Biochemist: The target is the bacterial CRISPR type III-B protein Cmr5: MIAGLEQGRARYAYDCARQGKELQASKEYKSYAKKIPTLIKTNGLGATVAFIAAKKKDDPNKKEYAYKLIYDQLTQWLVARGLVARGKELVDAIISLDSFSYRMVTVEVLALFKWVSRFAEGLIEGVADD

The starting nanobody, numbered sequentially, is: QVKLEESGGGSVQTGGSLRLTCAASGRTLSTLAVGWFRQAPGKEREFVSGINPLGDPMGYADSVKGRFTISRDNAKNTVDLQMNSLKPEDTAIYYCAAAYVNLKSWKPDYLNYWGQGTQVTVSS

Here is the predicted structure of the unmutated complex.
């Protein structure tokens, strides 16, 4: 049996937004998640992921932890979909893709973050940054 | 929210073995970075071992390398620490802790959730 694509993009996106809501940097998560589609459309997937990788911080008390969470949420989803290899840095995986795979991953990330941004807008309380 | 609960602690003689188990309620552990930390009386909490969900290498403190093994069981939704060849200096309260992200550095500050701890006592 060929492993099928996991259904439930919207469910995964909801879980992502719930995690973002729990952050000290929850407002930053909401803001960053809403900008991802535009960054991809303007600069491409690879440049967007490289930007996130350069900004992310492991310390949950930093605003840039929101980028770390987004980076790992992207990695986990793309691995679950069989679109990137487990255990490889996401940036390295993205830049290694052939043209067809790169386009498929781009479409998938855009589709995912359409949901993530909608759920983050609905779930994360406080003053909206937009 | 994640609630973590440790089990499997107790007393054992030097050279013995114990298996600690970390279970979570409300969320699966398979998507979390999970680490074991310990704190002996009068000392700071120190990293023992950790496992990431995204395929990064398992981590071990030098003092436990070769004696302790961390493992994940998705079917039981647990992360275990198998502790072999126990020594009196392994006596401590052992804590399970978790984070939503892959960890390169296992600093206590980087963990989002902590269990209550379980006592391990190794007698001579």
């Amino acid at each position: 049996m060929i492993a099928g694509l996991e259904q439930g993009r919207a469910r995964y996106a909801y879980d992502c937004a719930r995690q973002g809501k729990e952050l000290q940097a929850s407002k930053e998560y909401k803001s960053y998640a809403k900008k991802i589609p535009t960054l991809i459309k303007t600069n491409g997937l690879g440049a967007t992921v490289a930007f996130i990788a350069a900004k992310k911080k492991d310390d949950p008390n930093k605003k840039e932890y929101a980028y770390k969470l987004i980076y790992d949420q992207l990695t986990q989803w793309l691995v679950a979909r069989g679109l990137v290899a487990r255990g490889k840095e996401l940036v390295d995986a993205i830049i290694s893709l052939d043209s067809f795979s790169y386009r498929m991953v781009t479409v998938e990330v855009l589709a995912l973050f359409k949901w993530v941004s909608r759920f983050a807008e609905g779930l994360i309380e406080g003053v909206a940054d937009d | 929210q994640v609630k973590l609960e440790e089990s499997g602690g107790g007393s054992v003689q030097t050279g013995g073995s114990l298996r600690l188990t970390c279970a979570a309620s409300g969320r699966t552990l398979s998507t979390l970075a999970v680490g074991w930390f310990r704190q002996a009386p009068g000392k700071e909490r120190e990293f023992v071992s950790g496992i990431n969900p995204l395929g990064d290498p398992m981590g071990y403190a030098d003092s436990v390398k070769g004696r302790f093994t961390i493992s994940r069981d998705n079917a039981k939704n647990t992360v275990d620490l198998q502790m072999n060849s126990l020594k009196p200096e392994d006596t401590a309260i052992y804590y399970c802790a978790a984070a939503y992200v892959n960890l390169k550095s296992w600093k206590p500050d980087y963990l989002n959730y902590w269990g209550q701890g379980t006592q391990v006592t190794v007698s001579s």

Structural biologist: All structures and binding effects here come from computation rather than measurement.

Biochemist: The first variant changes the binder's Leu54 to Phe and Tyr100 to Arg. What happens?

Structural biologist: Predicted affinity decreases sharply from the starting design, our reference. There, Leu54 in CDR2 rests against the target's Thr75 and Gln76, while Tyr100 in CDR3 lies against its Gln19 and Glu22, hydrogen bonding to the latter. The variant has no reliable binding geometry, so I cannot separate the edits.

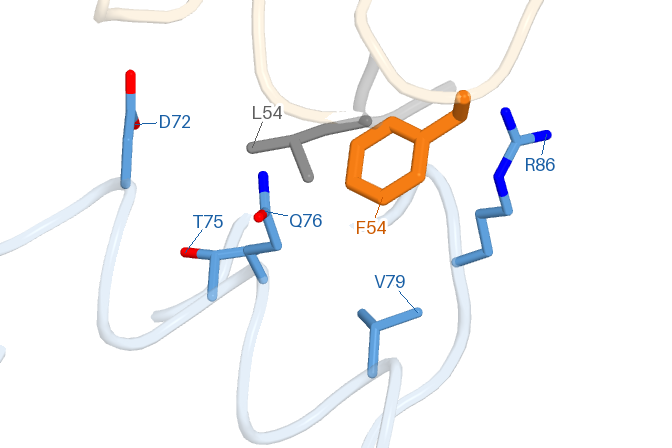
Leu54 to Phe overlaid on the reference pose, with the old side chain gray, the new one orange and target residues, including Thr75 and Gln76, blue. Here and below, any dashes link polar atoms that lie close in one sampled model; the text counts only contacts that most of the models share.

Biochemist: What about Thr31 to Ser, Gly55 to Glu and Asp109 to Glu?

Structural biologist: Predicted affinity is essentially unchanged, so the reference stays. In CDR1, Ser31 trades packing against the target's Gln76 for a backbone hydrogen bond. Glu55 gains contact with the target's Gly87 but approaches its like-charged Glu89, effects that may cancel. Binder position 109 still only grazes the target's Pro60.

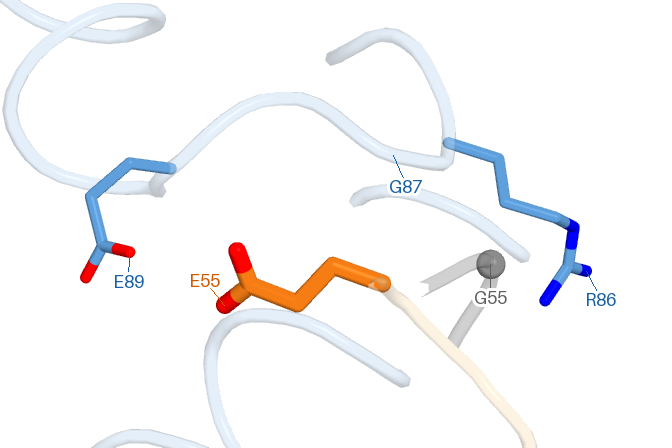
Gly55 to Glu beside the target's Arg86, Gly87 and Glu89.

Biochemist: And Arg27 to Lys, Tyr100 to Trp, Val101 to Pro and Asp109 to Val?

Structural biologist: These are predicted to destabilize the complex severely, leaving its arrangement uncertain. Lys27 retains a positive charge where Arg27 sits near the target's Arg18. Val101 normally nestles against the target's Tyr65, Lys68 and Leu69; proline there, beside a bulkier Trp100, could distort CDR3.

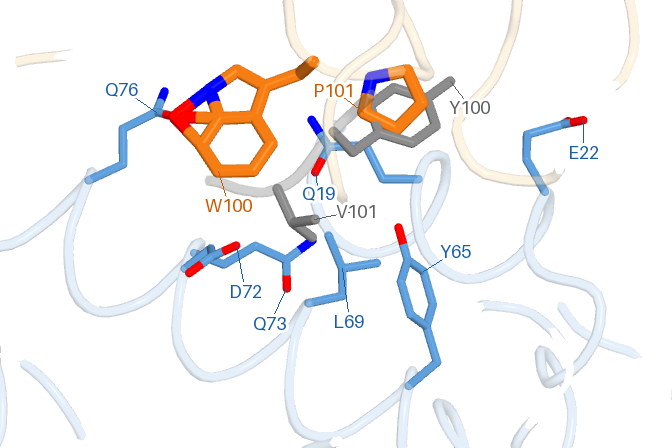
Tyr100 to Trp and Val101 to Pro near the target's Glu22, Tyr65 and Leu69.

Biochemist: Suppose we take Val101 to Leu, Asp109 to Ile and Tyr110 to Leu.

Structural biologist: Predicted affinity decreases greatly, and no dependable pose emerges. The reference's Tyr110 lies along the target's Asp58, Asp59 and Pro60 loop. Leucine lacks that flat face, and at 101 it branches differently from valine, so hydrophobicity alone may be insufficient.

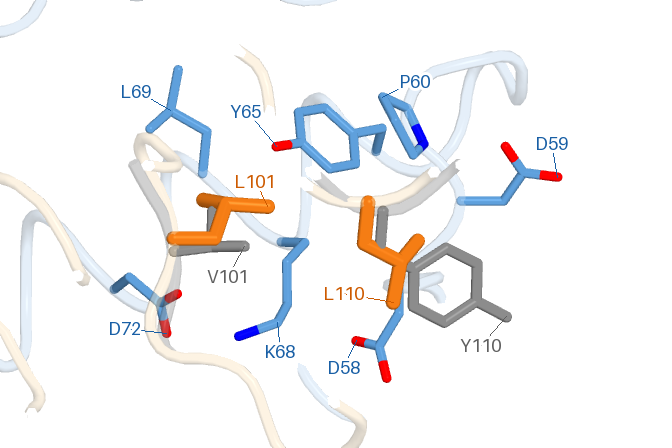
Val101 to Leu and Tyr110 to Leu with the target's Asp58, Pro60, Tyr65 and Leu69.

Biochemist: How do Leu54 to Gln, Tyr100 to Asn and Val101 to Met fare?

Structural biologist: The set is predicted to destabilize the complex greatly. Two packing residues become polar amides, and compact valine becomes long and flexible. Any of these could loosen the fit, but the placement is too uncertain to tell.

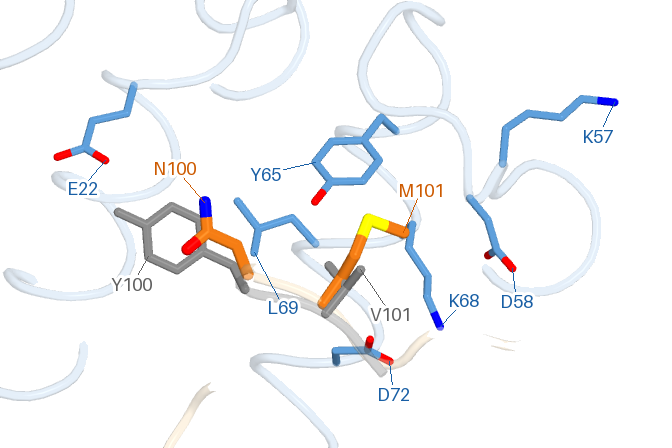
Val101 to Met and Tyr100 to Asn overlaid on the reference pose, near the target's Glu22, Tyr65 and Lys68.

Biochemist: What follows from Leu54 to Ile, Asp109 to Glu and Tyr110 to Thr?

Structural biologist: Predicted affinity decreases steeply. Ile54 still meets the target's Thr75 and Gln76 but loses the backbone hydrogen bond to its Gly87. Little Thr110 only brushes the target's Asp58 and Pro60. Those losses seem likelier causes than Glu109, which also appears in the neutral variant.

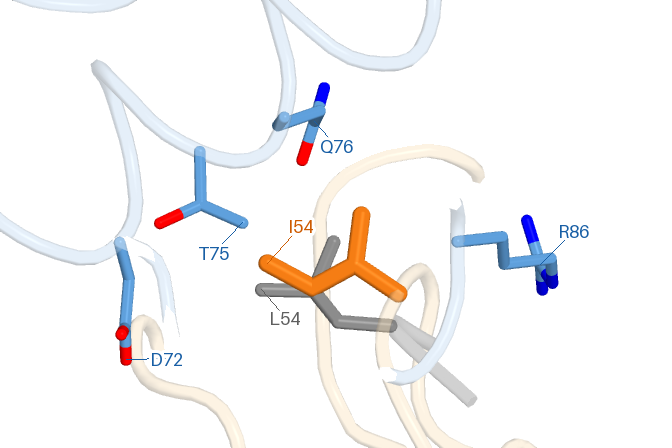
Leu54 to Ile beside the target's Thr75, Gln76 and Arg86.

Biochemist: Take Arg27 to Ala, Pro53 to Gln, Tyr100 to Asn and Tyr110 to Asn.

Structural biologist: A large decrease in affinity is predicted, without a trustworthy pose. Ala27 removes a charge near the target's Arg18, and Gln53 replaces a rigid residue whose backbone bonds to the target's Arg86. Stripping both aromatic rings from the CDR3 contact surface may outweigh any electrostatic relief.

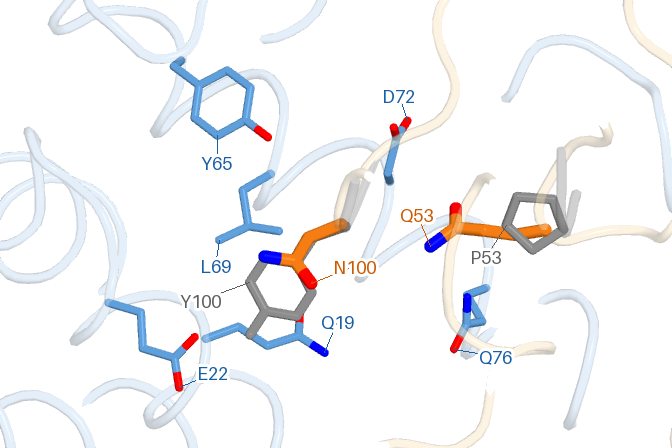
Tyr100 to Asn and Pro53 to Gln overlaid on the reference pose, near the target's Gln19, Glu22 and Gln76.

Biochemist: And Gly55 to Lys, Tyr100 to Arg, Asp109 to Leu and Tyr113 to Gln?

Structural biologist: Together they are predicted to destabilize the complex markedly, with no clear docking. Both replaced tyrosines hydrogen bond to the target's Glu22 in the reference. Arginine could in principle pair with that glutamate, but the edits also put positive charges near the target's Arg18 and Arg86.

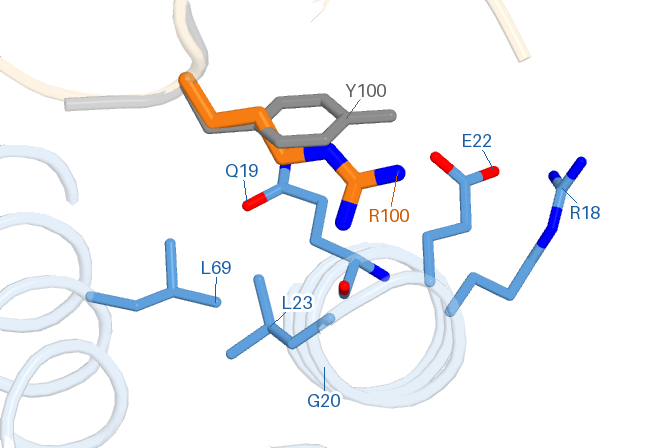
Tyr100 to Arg overlaid on the reference pose, near the target's Arg18, Gln19 and Glu22.

Biochemist: What of Leu54 to Val, Val101 to Ile and Asp109 to Thr?

Structural biologist: Predicted affinity decreases. Shorter Val54 keeps the target's Gln76 but loses its Thr75 and the Gly87 bond. Ile101 touches the target's Asp58 in place of Leu69, exchanging a hydrophobic partner for a charged one, while Thr109 remains peripheral. Both packing changes could contribute, and the starting design remains the reference.

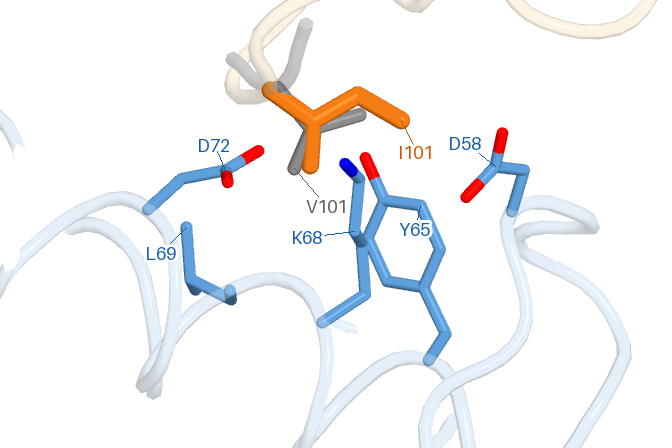
Val101 to Ile among the target's Asp58, Tyr65, Lys68 and Leu69.

Biochemist: How about Pro53 to Ser with Tyr110 to Phe?

Structural biologist: This pair is predicted to stabilize the complex and becomes the reference. Phe110 preserves the contacts with the target's Asp58, Asp59 and Pro60, so the hydroxyl seems dispensable. Ser53 gives up the backbone bond to the target's Arg86, but neighboring Leu54 now makes one and reaches the target's Val79. Removing proline may let CDR2 settle differently, though neither edit is isolated.

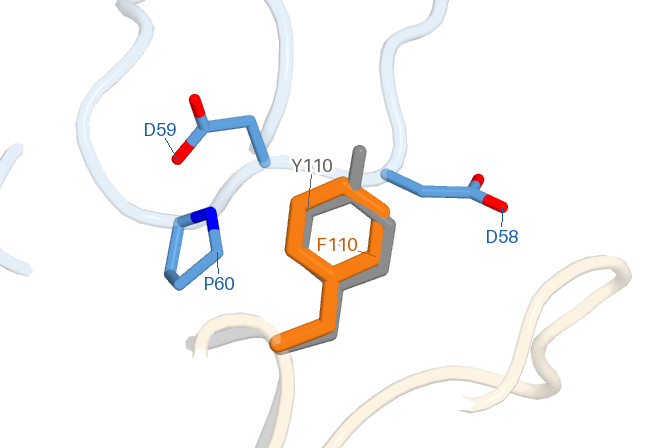
Tyr110 to Phe against the target's Asp58, Asp59 and Pro60.

Biochemist: From that reference, what do Leu54 to Gln and Tyr100 to Met do?

Structural biologist: Predicted affinity decreases drastically, and the binding geometry is unresolved. Gln54 puts a polar group where leucine meets the target's hydrophobic Val79. Met100 cannot reproduce tyrosine's hydrogen bond to the target's Glu22, and may fit differently against its Leu23 and Tyr65.

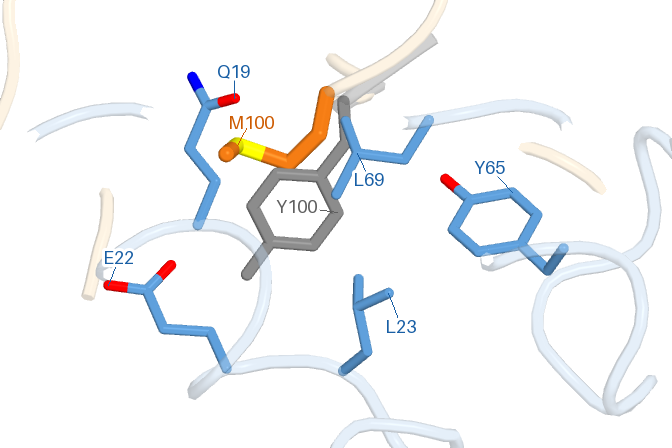
Tyr100 to Met overlaid on the reference pose, near the target's Glu22, Leu23 and Tyr65.

Biochemist: Consider Asp56 to Glu, Ser105 to Ala and Phe110 to Tyr.

Structural biologist: They are predicted to destabilize the complex strongly, with no credible pose. The binder's Asp56 forms a salt bridge with the target's Arg86, which a longer side chain might misalign. Ser105 only skims the target's Asp58, and Tyr110 restores the starting residue. The contacts leave so large a drop unexplained.

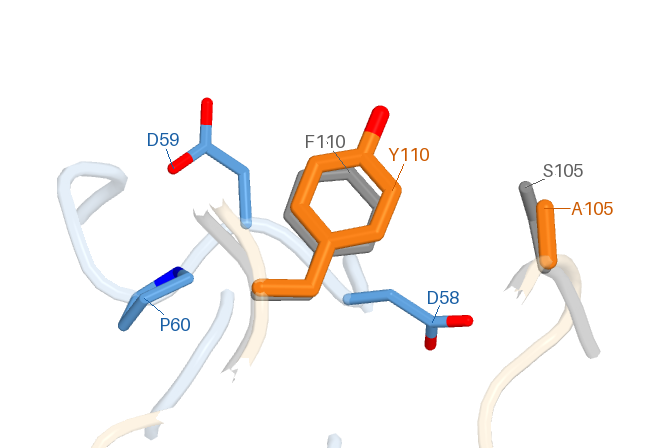
Phe110 to Tyr and Ser105 to Ala overlaid on the reference pose, beside the target's Asp58, Asp59 and Pro60.

Biochemist: And Leu54 to Glu with Ser105 to Tyr?

Structural biologist: Predicted affinity decreases heavily, with the binder's position in doubt. Glu54 brings a charge against the target's Val79, where shedding water would be costly despite its nearby Arg86. Tyr105 might also crowd the target's Asp58.

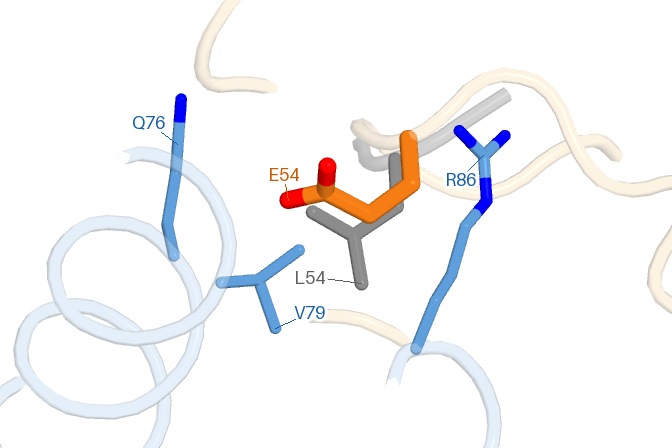
Leu54 to Glu overlaid on the reference pose, near the target's Gln76, Val79 and Arg86.

Biochemist: What happens with Leu54 to Phe, Tyr100 to Leu, Ser105 to Glu and Phe110 to Tyr?

Structural biologist: Predicted affinity increases, and all four carry into the new reference. Phe54 spreads across the target's Thr75, Gln76, Val79 and Arg86, keeping the backbone bond, while the binder's Ser53 and Thr31 gain hydrogen bonds to that Gln76. Leu100 meets only the target's Gln19, Glu105 makes no lasting contact, and Tyr110 keeps the loop contacts, though the binder's Leu103 leaves the target's Asp58.

Broader CDR2 packing plausibly outweighs the losses. Since Phe54 also appears in the first variant, that drop may reflect Arg100 or the proline then at 53.

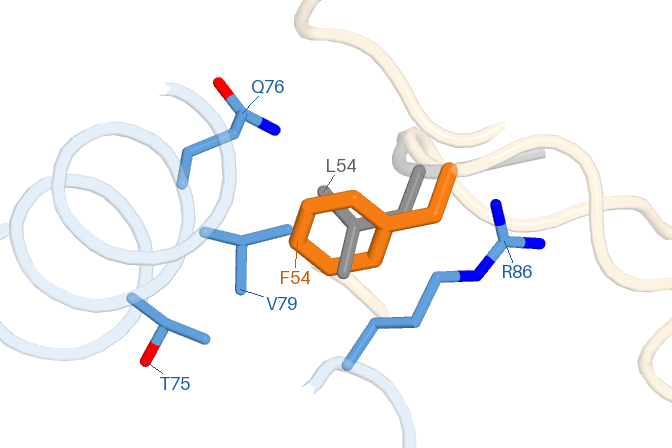
Leu54 to Phe against the target's Thr75, Gln76, Val79 and Arg86.

Biochemist: Now Phe54 to His, Asp56 to Ala and Tyr110 to Val?

Structural biologist: This combination is predicted to destabilize the complex substantially, and no convincing arrangement remains. Histidine is more polar than phenylalanine, alanine cannot form the salt bridge to the target's Arg86, and valine offers no ring to its Pro60 loop. Each could weaken an anchor.

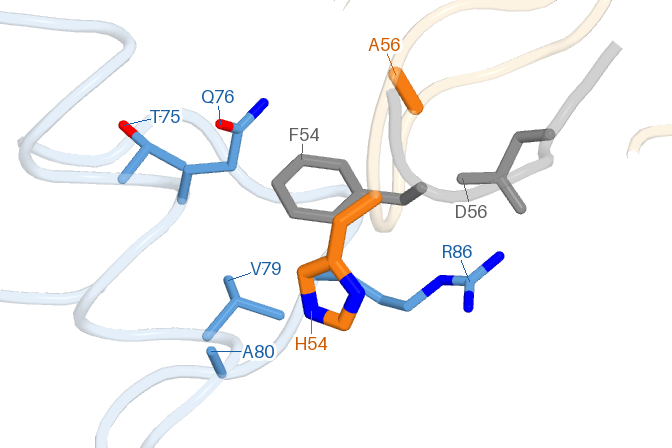
Phe54 to His and Asp56 to Ala overlaid on the reference pose, near the target's Gln76, Val79 and Arg86.

Biochemist: What about Leu32 to Tyr, Ala99 to Ser and Leu111 to Phe?

Structural biologist: Predicted affinity increases, making this the reference. Tyr32, like leucine, only grazes the target's Gln19, Ser99 gains a faint touch on its Tyr65, and Phe111 makes no persistent contact. The binder's Leu103 regains the target's Asp58. Direct contacts explain little; the edits may support the shape of CDR3.

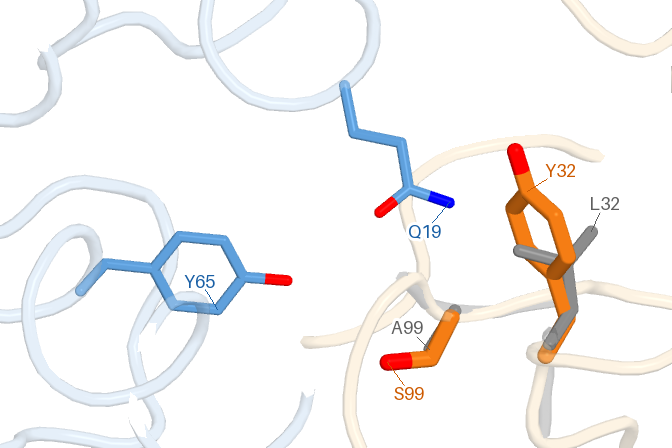
Leu32 to Tyr and Ala99 to Ser near the target's Gln19 and Tyr65.

Biochemist: And Arg27 to Gly, Ser53 to Asn, Val101 to Ile and Tyr110 to Asn?

Structural biologist: Predicted affinity decreases by a wide margin. Gly27 removes the like-charge pairing with the target's Arg18, but Asn53 loses the hydrogen bond to its Gln76. Ile101 again swaps the target's Leu69 for Asp58, a residue that Asn110 hardly reaches and the binder's Leu103 leaves. The accumulated losses probably dominate.

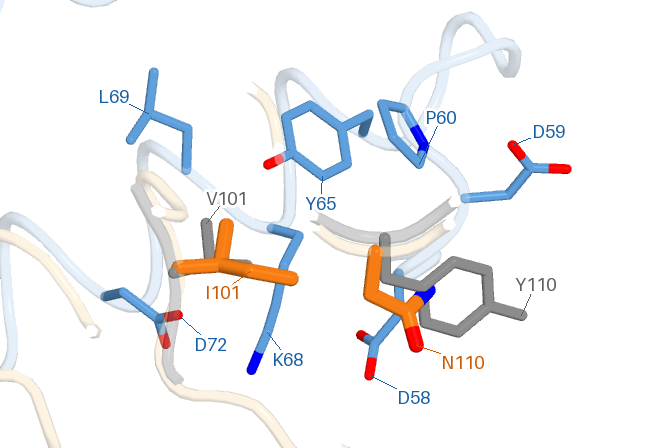
Val101 to Ile and Tyr110 to Asn with the target's Asp58, Pro60, Tyr65 and Leu69.

Biochemist: How do Thr31 to Asp and Asn102 to Gln fare?

Structural biologist: They are predicted to destabilize the complex severely, leaving no reliable pose. Asp31 puts a charge where threonine rests against the target's Gln76. Asn102 bonds to the target's Lys68 and Asp72 through backbone interactions, so any harm from glutamine might come through crowding or altered loop shape.

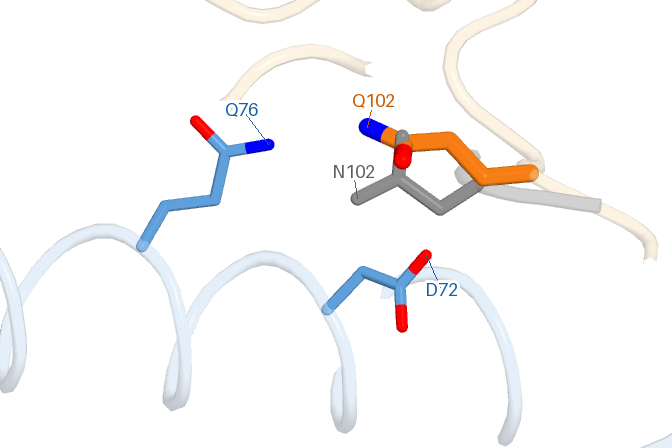
Asn102 to Gln overlaid on the reference pose, near the target's Asp72 and Gln76.

Biochemist: Which design comes out best overall?

Structural biologist: The current reference, with a confidently modelled interface and a large increase in predicted affinity over the start. It carries Tyr32, Ser53, Phe54, Ser99, Leu100, Glu105 and Phe111, with Tyr110 restored: QVKLEESGGGSVQTGGSLRLTCAASGRTLSTYAVGWFRQAPGKEREFVSGINSFGDPMGYADSVKGRFTISRDNAKNTVDLQMNSLKPEDTAIYYCAASLVNLKEWKPDYFNYWGQGTQVTVSS

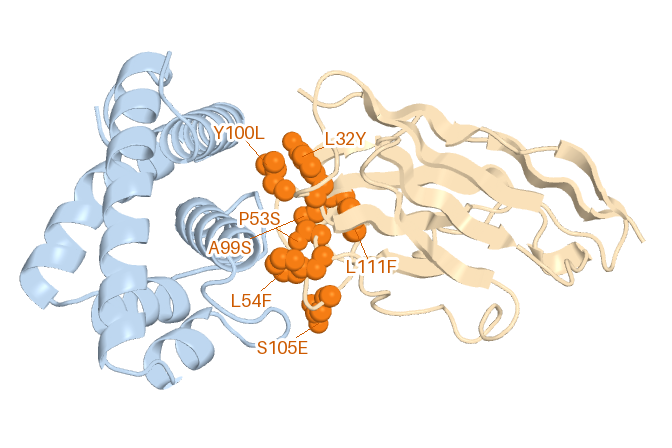
The final complex, with the target pale blue, the binder pale orange and side chains that differ from the start as orange spheres.

Biochemist: So what does this target want from a binder?

Structural biologist: In CDR2, the predictions favor a large hydrophobic residue at 54 against the target's Gln76, Val79 and Arg86, flanked by Ser53 bonding to that Gln76 and Asp56 pairing with that Arg86. In CDR3, they favor compact Val101 against the target's Tyr65, Lys68 and Leu69, and Phe or Tyr at 110 along its Asp58 to Pro60 loop. The binder's Asn102, Asn112 and Tyr113 supply hydrogen bonds, and position 100 accommodates Tyr or Leu beside the target's Gln19.

They disfavor polar or beta-branched residues at 54, replacing Val101, losing the ring at 110, and Arg or Asn at 100. Because every edit comes in combination, these preferences remain inferences.